Interviewer: The starting design is a 76-residue minibinder against a bacterial antitoxin.

The target is: MQAITYTEARQNLAGTMSKVAEDFEPILITRSKGGNCVLMSYEQYCSLEETAYLMRSPTNAKRLLDSVAELRQGQGIERELIE

The binder is: SSRLENLMRSLKKIMKRIFRRMYEKGKISEETLRKLERALENPEAFDKLFLEMLLYIAQGKSLGQIAKIFVEMVSR

This is the structural model for those sequences.
């Protein structure tokens, strides 16, 4: 993971955000005091959250795989996800 | 389901943007870019890529890292 200092991020936050959004590679922001943070694009964060939701249950993961196979058969059957 | 289809559409769009960016930066050839774009547009090929993307995401890989993996698979 690439890292920049807090000072570097503060001096060009818009450019830092644009780079993260273009590359979809998170950046570690380091601080001399306090906790380090990870900057991530909102689109990537949403993809992580949605994937985590779907894959938390082995049942939902299996239904996801089965749904994809059925879409290939042209049936278009919608599967109910548990939760 | 519409949630599943929305995720598939979102990941496809993101992968297209990453691959085109890699081409613009000179990291992949035009031939490699065209192969990747054809795989994304082929429903059968994309279904397989989508499942692999979900598994890599669950393993903690970034979308940029996943794109690099797909580039290596096509370039072998």
């Amino acid at each position: 993971m690439q890292a920049i200092t807090y000072t570097e991020a503060r001096q060009n936050l818009a450019g830092t955000m644009s780079k993260v959004a273009e590359d979809f590679e998170p950046i570690l922001i380091t601080r001399s005091k306090g906790g380090n943070c990870v900057l991530m694009s909102y689109e990537q964060y949403c993809s992580l959250e949605e994937t985590a939701y779907l894959m938390r249950s082995p049942t939902n993961a299996k239904r996801l795989l089965d749904s994809v196979a059925e879409l290939r058969q042209g049936q278009g059957i919608e599967r109910e996800l548990i939760e | 389901s519409s949630r599943l289809e929305n995720l598939m559409r979102s990941l496809k769009k993101i992968m297209k943007r990453i691959f085109r960016r890699m081409y613009e930066k000179g990291k992949i050839s035009e031939e490699t870019l065209r192969k990747l774009e054809r795989a994304l547009e082929n429903p059968e090929a994309f279904d397989k890529l989508f499942l692999e993307m979900l598994l890599y995401i669950a393993q903690g890989k970034s979308l940029g890292q996943i794109a690099k993996i797909f580039v290596e698979m096509v370039s072998r």

How does it sit?

Designer: Structures and outcomes here are all computed, not measured. In the binder's first helix, Ile14 and Ile18 meet target Phe24, while Arg3, Arg17 and Lys25 form salt bridges. Its third helix lies against target Thr51 and Leu64, and the start of its fourth meets Phe24 through Leu63 and Gly64.

Interviewer: The first trial is Ile18→Leu, beside target Phe24. What happens?

Designer: The score is essentially unchanged, so the baseline stays. Leucine keeps the Phe24 contact and also reaches target Asp23, suggesting that either hydrophobic shape fits.

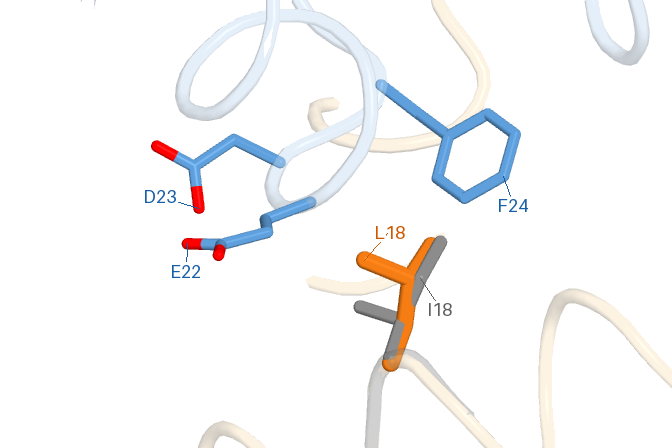
Ile18→Leu, with the old side chain gray, the new one orange, and target Glu22, Asp23 and Phe24 blue. Dashes in these pictures mark polar contacts in a single prediction; the text follows the consensus of the predictions, so the two can differ.

Interviewer: What about Ser10→Pro, Leu51→Val, Leu54→Met and Gln65→Ile?

Designer: Binder Leu54 rests against target Thr51 and Leu64. Ser10 and Gln65 graze target Ser47 and Glu25 respectively, and Leu51 has no stable partner. The set is a predicted loss, with no reliable placement on the target. Proline may disrupt the first helix, though its effect is not isolated.

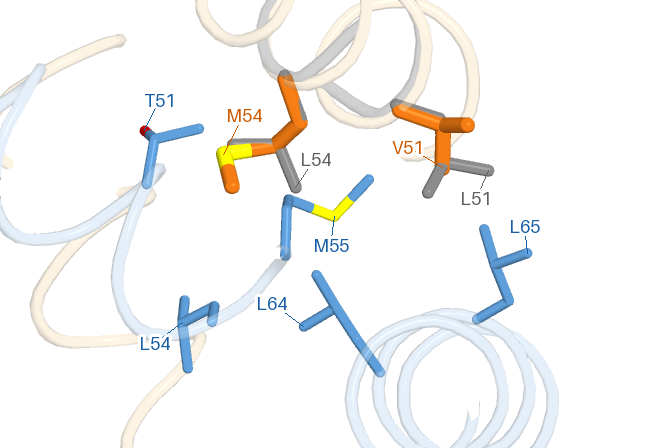
Leu51→Val and Leu54→Met near target Thr51, Leu54 and Leu64.

Interviewer: And Glu5→Phe with Leu63→Val?

Designer: Glu5 makes no lasting contact, while Leu63 sits against target Phe24 and Gln44. The calculation disfavors the pair and leaves the binding arrangement uncertain. Valine is shorter and may fill the Leu63 site poorly.

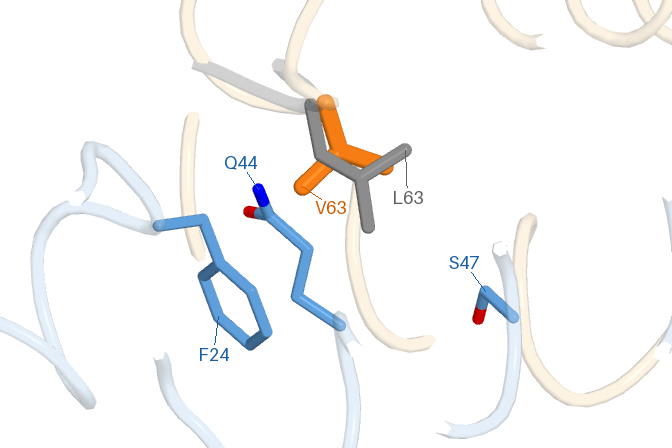
Leu63→Val beside target Phe24, Gln44 and Ser47.

Interviewer: How do Arg3→Leu, Arg17→Tyr, Leu51→Gln and Leu55→His fare?

Designer: Arg3 pairs with target Glu50 and touches Tyr53, Arg17 pairs with target Glu43, and neither leucine has a steady contact. This variant is inferior by the score. Its contacts cannot be trusted, but removing two positive charges facing an acidic surface is a plausible cause.

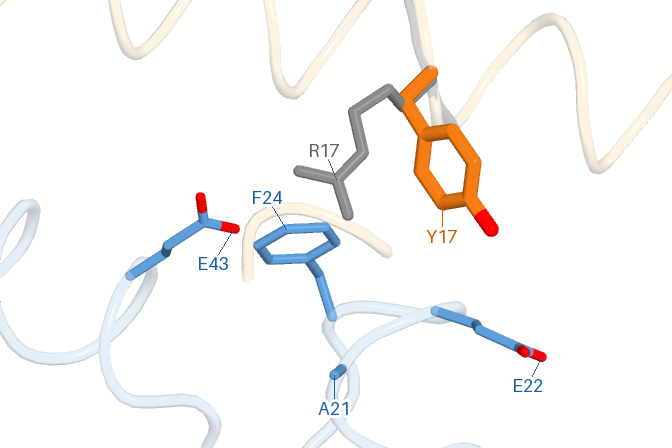
Arg17→Tyr near target Glu22, Phe24 and Glu43.

Interviewer: What comes of Leu7→Phe with Met73→Ala?

Designer: Leu7, in the first helix, touches target Ser47 and Glu50; Met73, in the fourth, has no regular partner. This is a predicted gain and becomes the baseline. Phe7 keeps both contacts and adds target Leu54, which binder Leu4 and Leu54 now also reach. The larger ring probably covers more hydrophobic surface, although Ala73 may contribute.

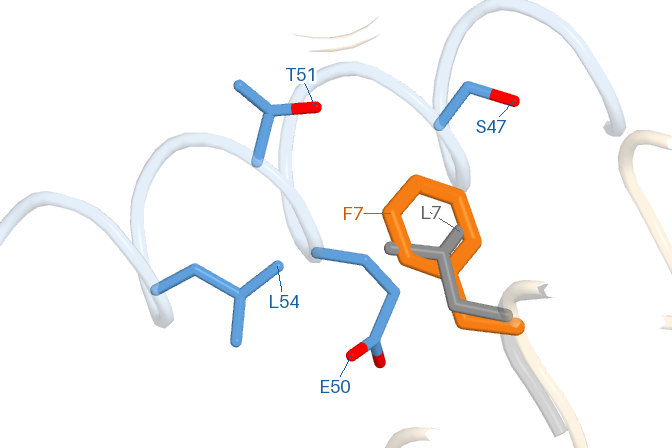
Leu7→Phe with target Ser47, Glu50, Thr51 and Leu54.

Interviewer: Next come Arg3→Val, Ile18→Ser, Lys25→Gln and Phe50→Tyr.

Designer: Arg3 and Lys25 form salt bridges to target Glu50 and Asp23, Ile18 covers target Phe24, and Phe50 has no consistent contact. The predicted loss is large, and no dependable complex emerges. Giving up two charge pairs and some hydrophobic cover together may explain it.

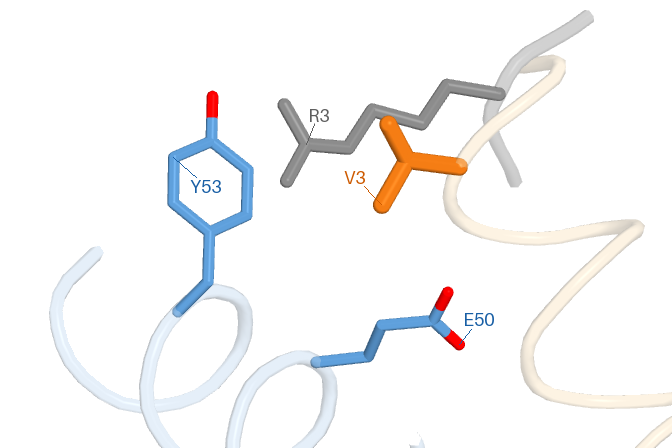
Arg3→Val beside target Glu50 and Tyr53.

Interviewer: What about Arg17→Leu and Leu55→Met?

Designer: In this baseline, Arg17 lies against target Phe24 and pairs with Glu43, while Leu55 brushes target Val68 and Arg72. The replacements are predicted to be harmful, and the binder's position becomes unclear. Leucine cannot keep the salt bridge, which may be the cost.

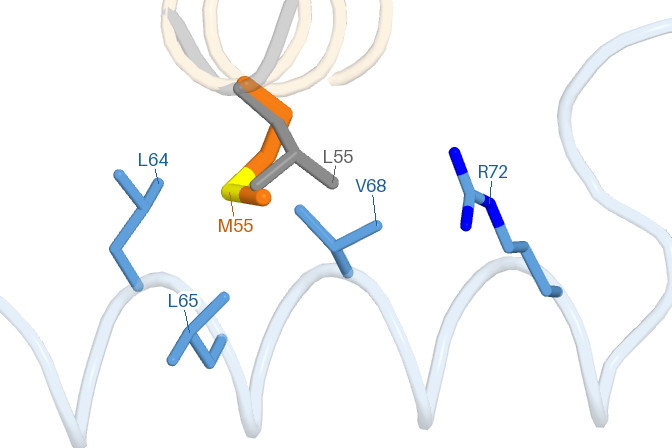
Leu55→Met near target Leu64, Val68 and Arg72.

Interviewer: And Leu63→Ile alone?

Designer: Leu63 contacts target Phe24 and Gln44, with a backbone hydrogen bond to the latter. Isoleucine is disfavored by the calculation and yields no convincing placement. Since the two are equal in size, shape probably matters: isoleucine, like the earlier valine, branches right beside the backbone.

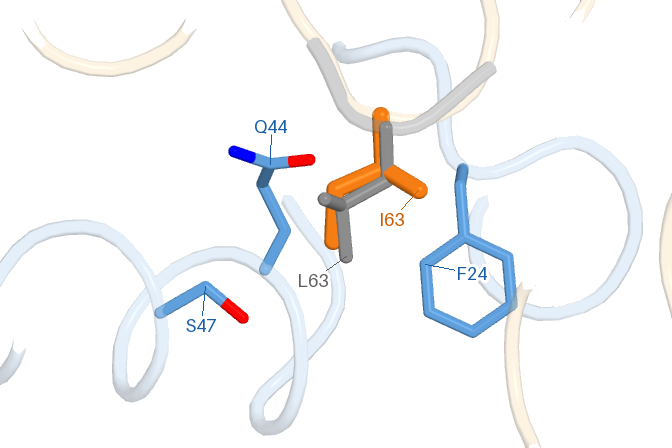
Leu63→Ile beside target Phe24, Gln44 and Ser47.

Interviewer: What do Phe7→Leu and Gly64→Asn do?

Designer: Phe7 touches target Ser47, Glu50 and Leu54, and Gly64 hydrogen-bonds to target Phe24, backbone to backbone. The result is inferior by the score. The binder shifts, Leu7 misses target Leu54, and Asn64 only skims target Phe24 through Pro26, without that hydrogen bond. Such a close approach may leave no room for a side chain, but either replacement could be responsible.

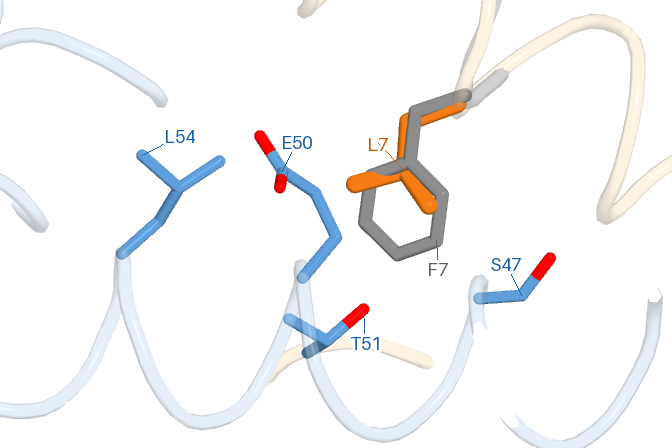
Phe7→Leu with target Ser47, Glu50, Thr51 and Leu54.

Interviewer: How about Glu52→Leu with Phe70→Val?

Designer: Neither original residue, in the third and fourth helices, holds a steady target contact. The pair is predicted to be harmless but no improvement, so it is not kept. Leu52 reaches target Ile77 and Leu81, and Val70 grazes Ile82. Those contacts do not explain the flat outcome.

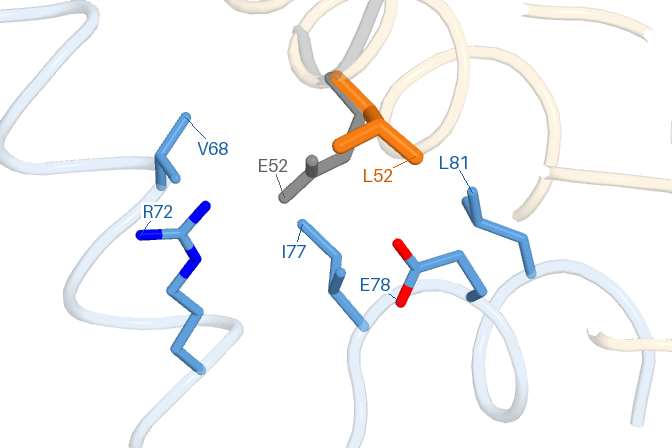
Glu52→Leu near target Ile77, Glu78 and Leu81.

Interviewer: And Glu52→Leu by itself?

Designer: Starting from the same unengaged glutamate, it is superior by the score and joins the baseline. Leu52 touches target Glu78, binder Leu36 and Ala39 gain target Ile82, and binder Lys48 gains Leu81. Removing a negative charge may let this acidic, partly hydrophobic end of the target settle closer. The comparison suggests that Phe70→Val cancels the benefit.

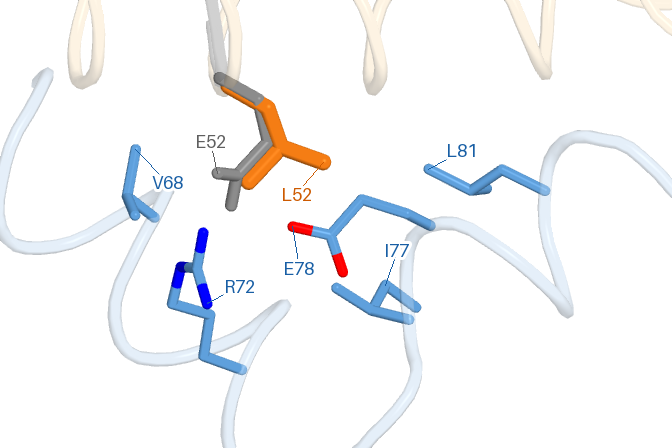
Glu52→Leu with target Val68, Arg72, Ile77, Glu78 and Leu81.

Interviewer: What about Leu51→Lys, Leu55→Tyr and Ala58→Leu, all in the third helix?

Designer: Leu51 now touches target Leu64 and Leu71, Leu55 meets target Val68, and Ala58 hardly reaches target Thr51. The calculation favors the trio, which is carried forward. Lys51 lies along target Leu64 and Ser67, Tyr55 keeps Val68, and Leu58 presses against target Thr51 and Met55. Leucine may fill space that alanine leaves empty, though the credit cannot be divided.

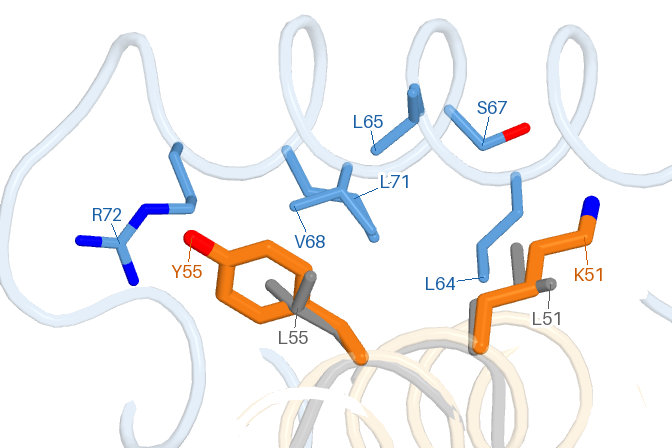
Leu51→Lys and Leu55→Tyr near target Leu64, Ser67, Val68 and Leu71.

Interviewer: What does Ala45→Val do?

Designer: Ala45, in the third helix, lightly touches target Leu81. The score stays about level, and the baseline keeps alanine. Valine makes fuller contact with Leu81, apparently too small an addition to matter.

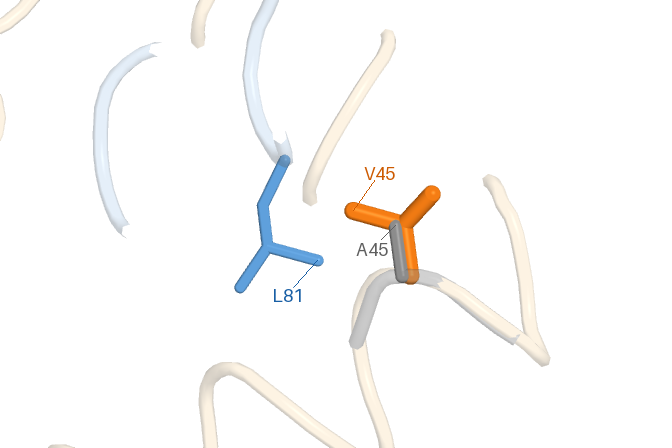
Ala45→Val beside target Leu81.

Interviewer: Then Arg17→Lys, Leu58→Ala, Leu63→Asp and Ala73→Leu?

Designer: On the target, Arg17 engages Phe24 and Glu43, Leu58 meets Thr51 and Met55, Leu63 meets Phe24 and Gln44, and Ala73 lies against Glu78 and Arg79. This set is strongly disfavored, with no trustworthy arrangement. Putting a charge beside target Phe24 is a likely cause, and shrinking Leu58 or enlarging Ala73 could add to it.

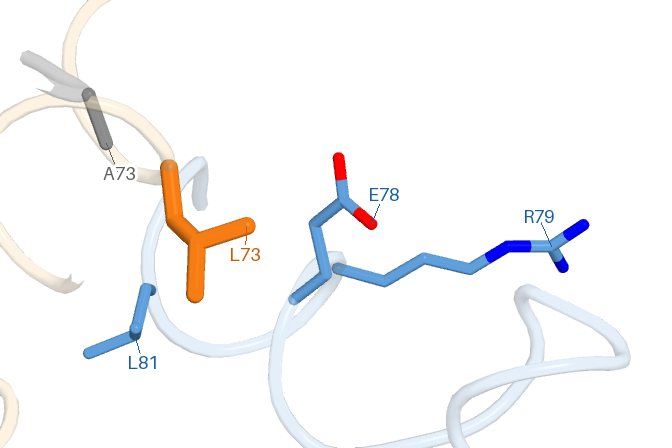
Ala73→Leu near target Glu78, Arg79 and Leu81.

Interviewer: How do Leu4→Trp, Lys13→Glu, Ile57→Thr and Lys61→Tyr fare?

Designer: Leu4 touches target Leu54, Ile57 touches target Thr51, and neither lysine has a stable partner. Together they are predicted to be helpful, and all enter the baseline. Trp4 reaches target Asn60 and Arg63, Thr57 keeps Thr51, and Glu13 and Tyr61 remain unengaged. Tryptophan's broad ring suits an arginine neighbor and may contribute, but no trial separates it out.

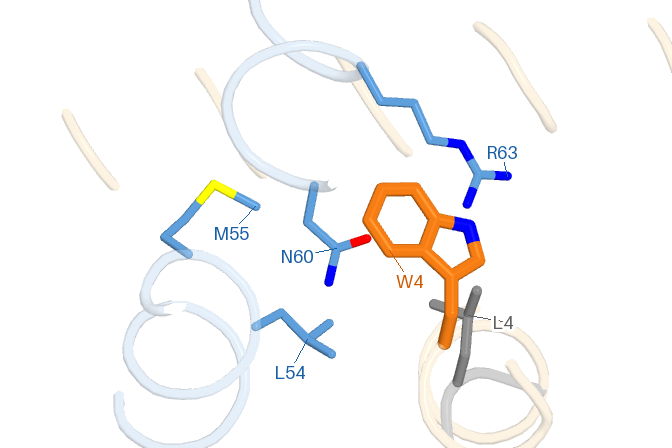
Leu4→Trp with target Leu54, Met55, Asn60 and Arg63.

Interviewer: What about Ile18→Lys, Ala45→Leu, Leu52→Ala and Leu58→Val?

Designer: On the target, Ile18 covers Phe24, Ala45 brushes Leu81, Leu52 now meets Leu71 and Ile77, and Leu58 meets Thr51 and Met55. The variant is far inferior by the score. Lys18 gains a salt bridge to target Asp23, and Leu45 contacts target Glu80 and Leu81. However, Ala52 loses Leu71, Val58 only grazes its partners, and the binder's second helix loses contacts with target Ile82 and Glu83. The lost packing probably outweighs the additions.

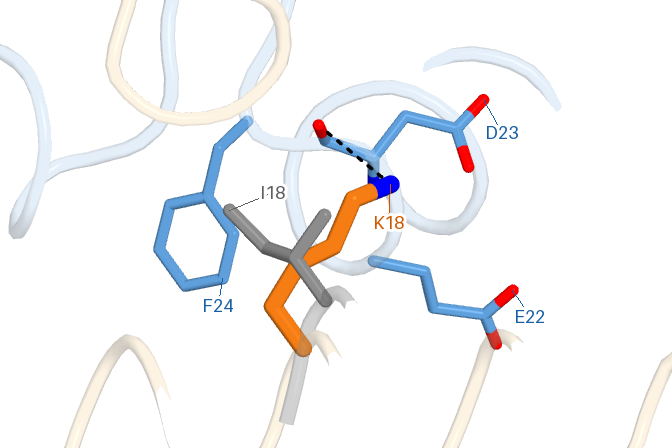
Ile18→Lys beside target Glu22, Asp23 and Phe24.

Interviewer: And Arg3→Val, Ile14→Arg and Lys51→Glu?

Designer: Arg3 engages target Glu50 and Tyr53, and Ile14 covers target Phe24. Lys51 touches target Leu64 and Ser67, near the like charge of Arg63. The outcome is a large predicted loss, without a credible bound structure. Glutamate might relieve that repulsion, but losing a salt bridge and placing arginine against Phe24 plausibly cost more.

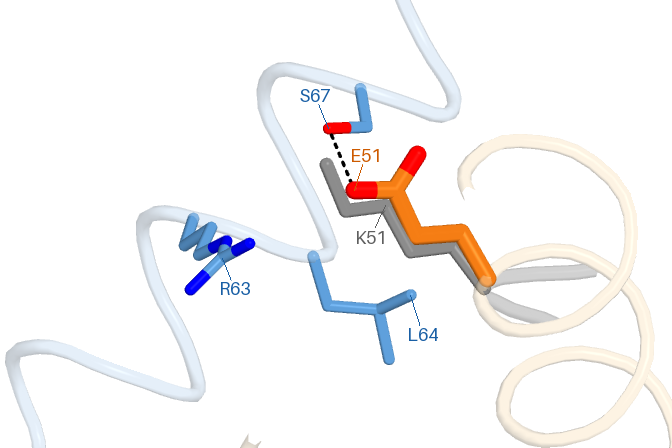
Lys51→Glu near target Arg63, Leu64 and Ser67.

Interviewer: Which design is best overall?

Designer: The baseline carrying Leu4→Trp, Leu7→Phe, Lys13→Glu, Leu51→Lys, Glu52→Leu, Leu55→Tyr, Ile57→Thr, Ala58→Leu, Lys61→Tyr and Met73→Ala. It is far superior to the start by the score, and its interface is predicted with confidence.

Its sequence is: SSRWENFMRSLKEIMKRIFRRMYEKGKISEETLRKLERALENPEAFDKLFKLMLYYTLQGYSLGQIAKIFVEAVSR

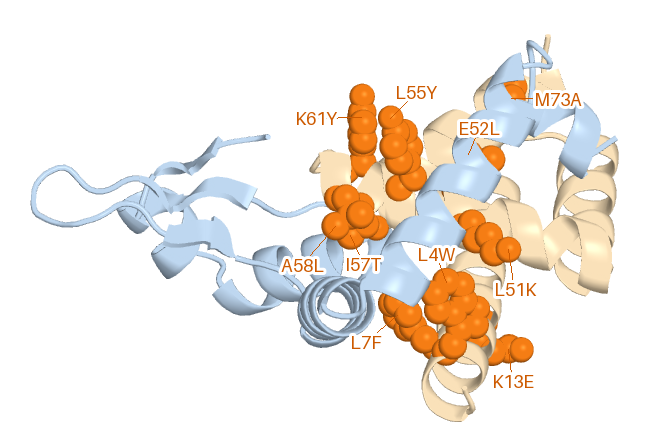
The final complex, with the target pale blue, the binder pale orange, and side chains that differ from the start as orange spheres.

Interviewer: What does this target want from a binder?

Designer: The predictions favor hydrophobic cover around target Phe24: isoleucine at binder position 14, isoleucine or leucine at 18, and specifically leucine at 63, with Gly64 supplying a backbone hydrogen bond. They also favor keeping binder Arg3, Arg17 and Lys25 opposite target Glu50, Glu43 and Asp23.

Further along, the favored designs place aromatic rings at binder positions 4 and 7, toward target Arg63 and Leu54, and leucine at 58, against target Thr51 and Met55. Leucine at 52, with Phe70 retained, suits the target's stretch from Leu71 to Ile82. The evidence is cleanest for binder Leu52 and Leu63, since most other preferences come from grouped replacements.

The predictions argue against charges replacing the hydrophobic residues around target Phe24, proline within the first helix, a side chain at binder position 64, and trimming the leucines at 52 and 58.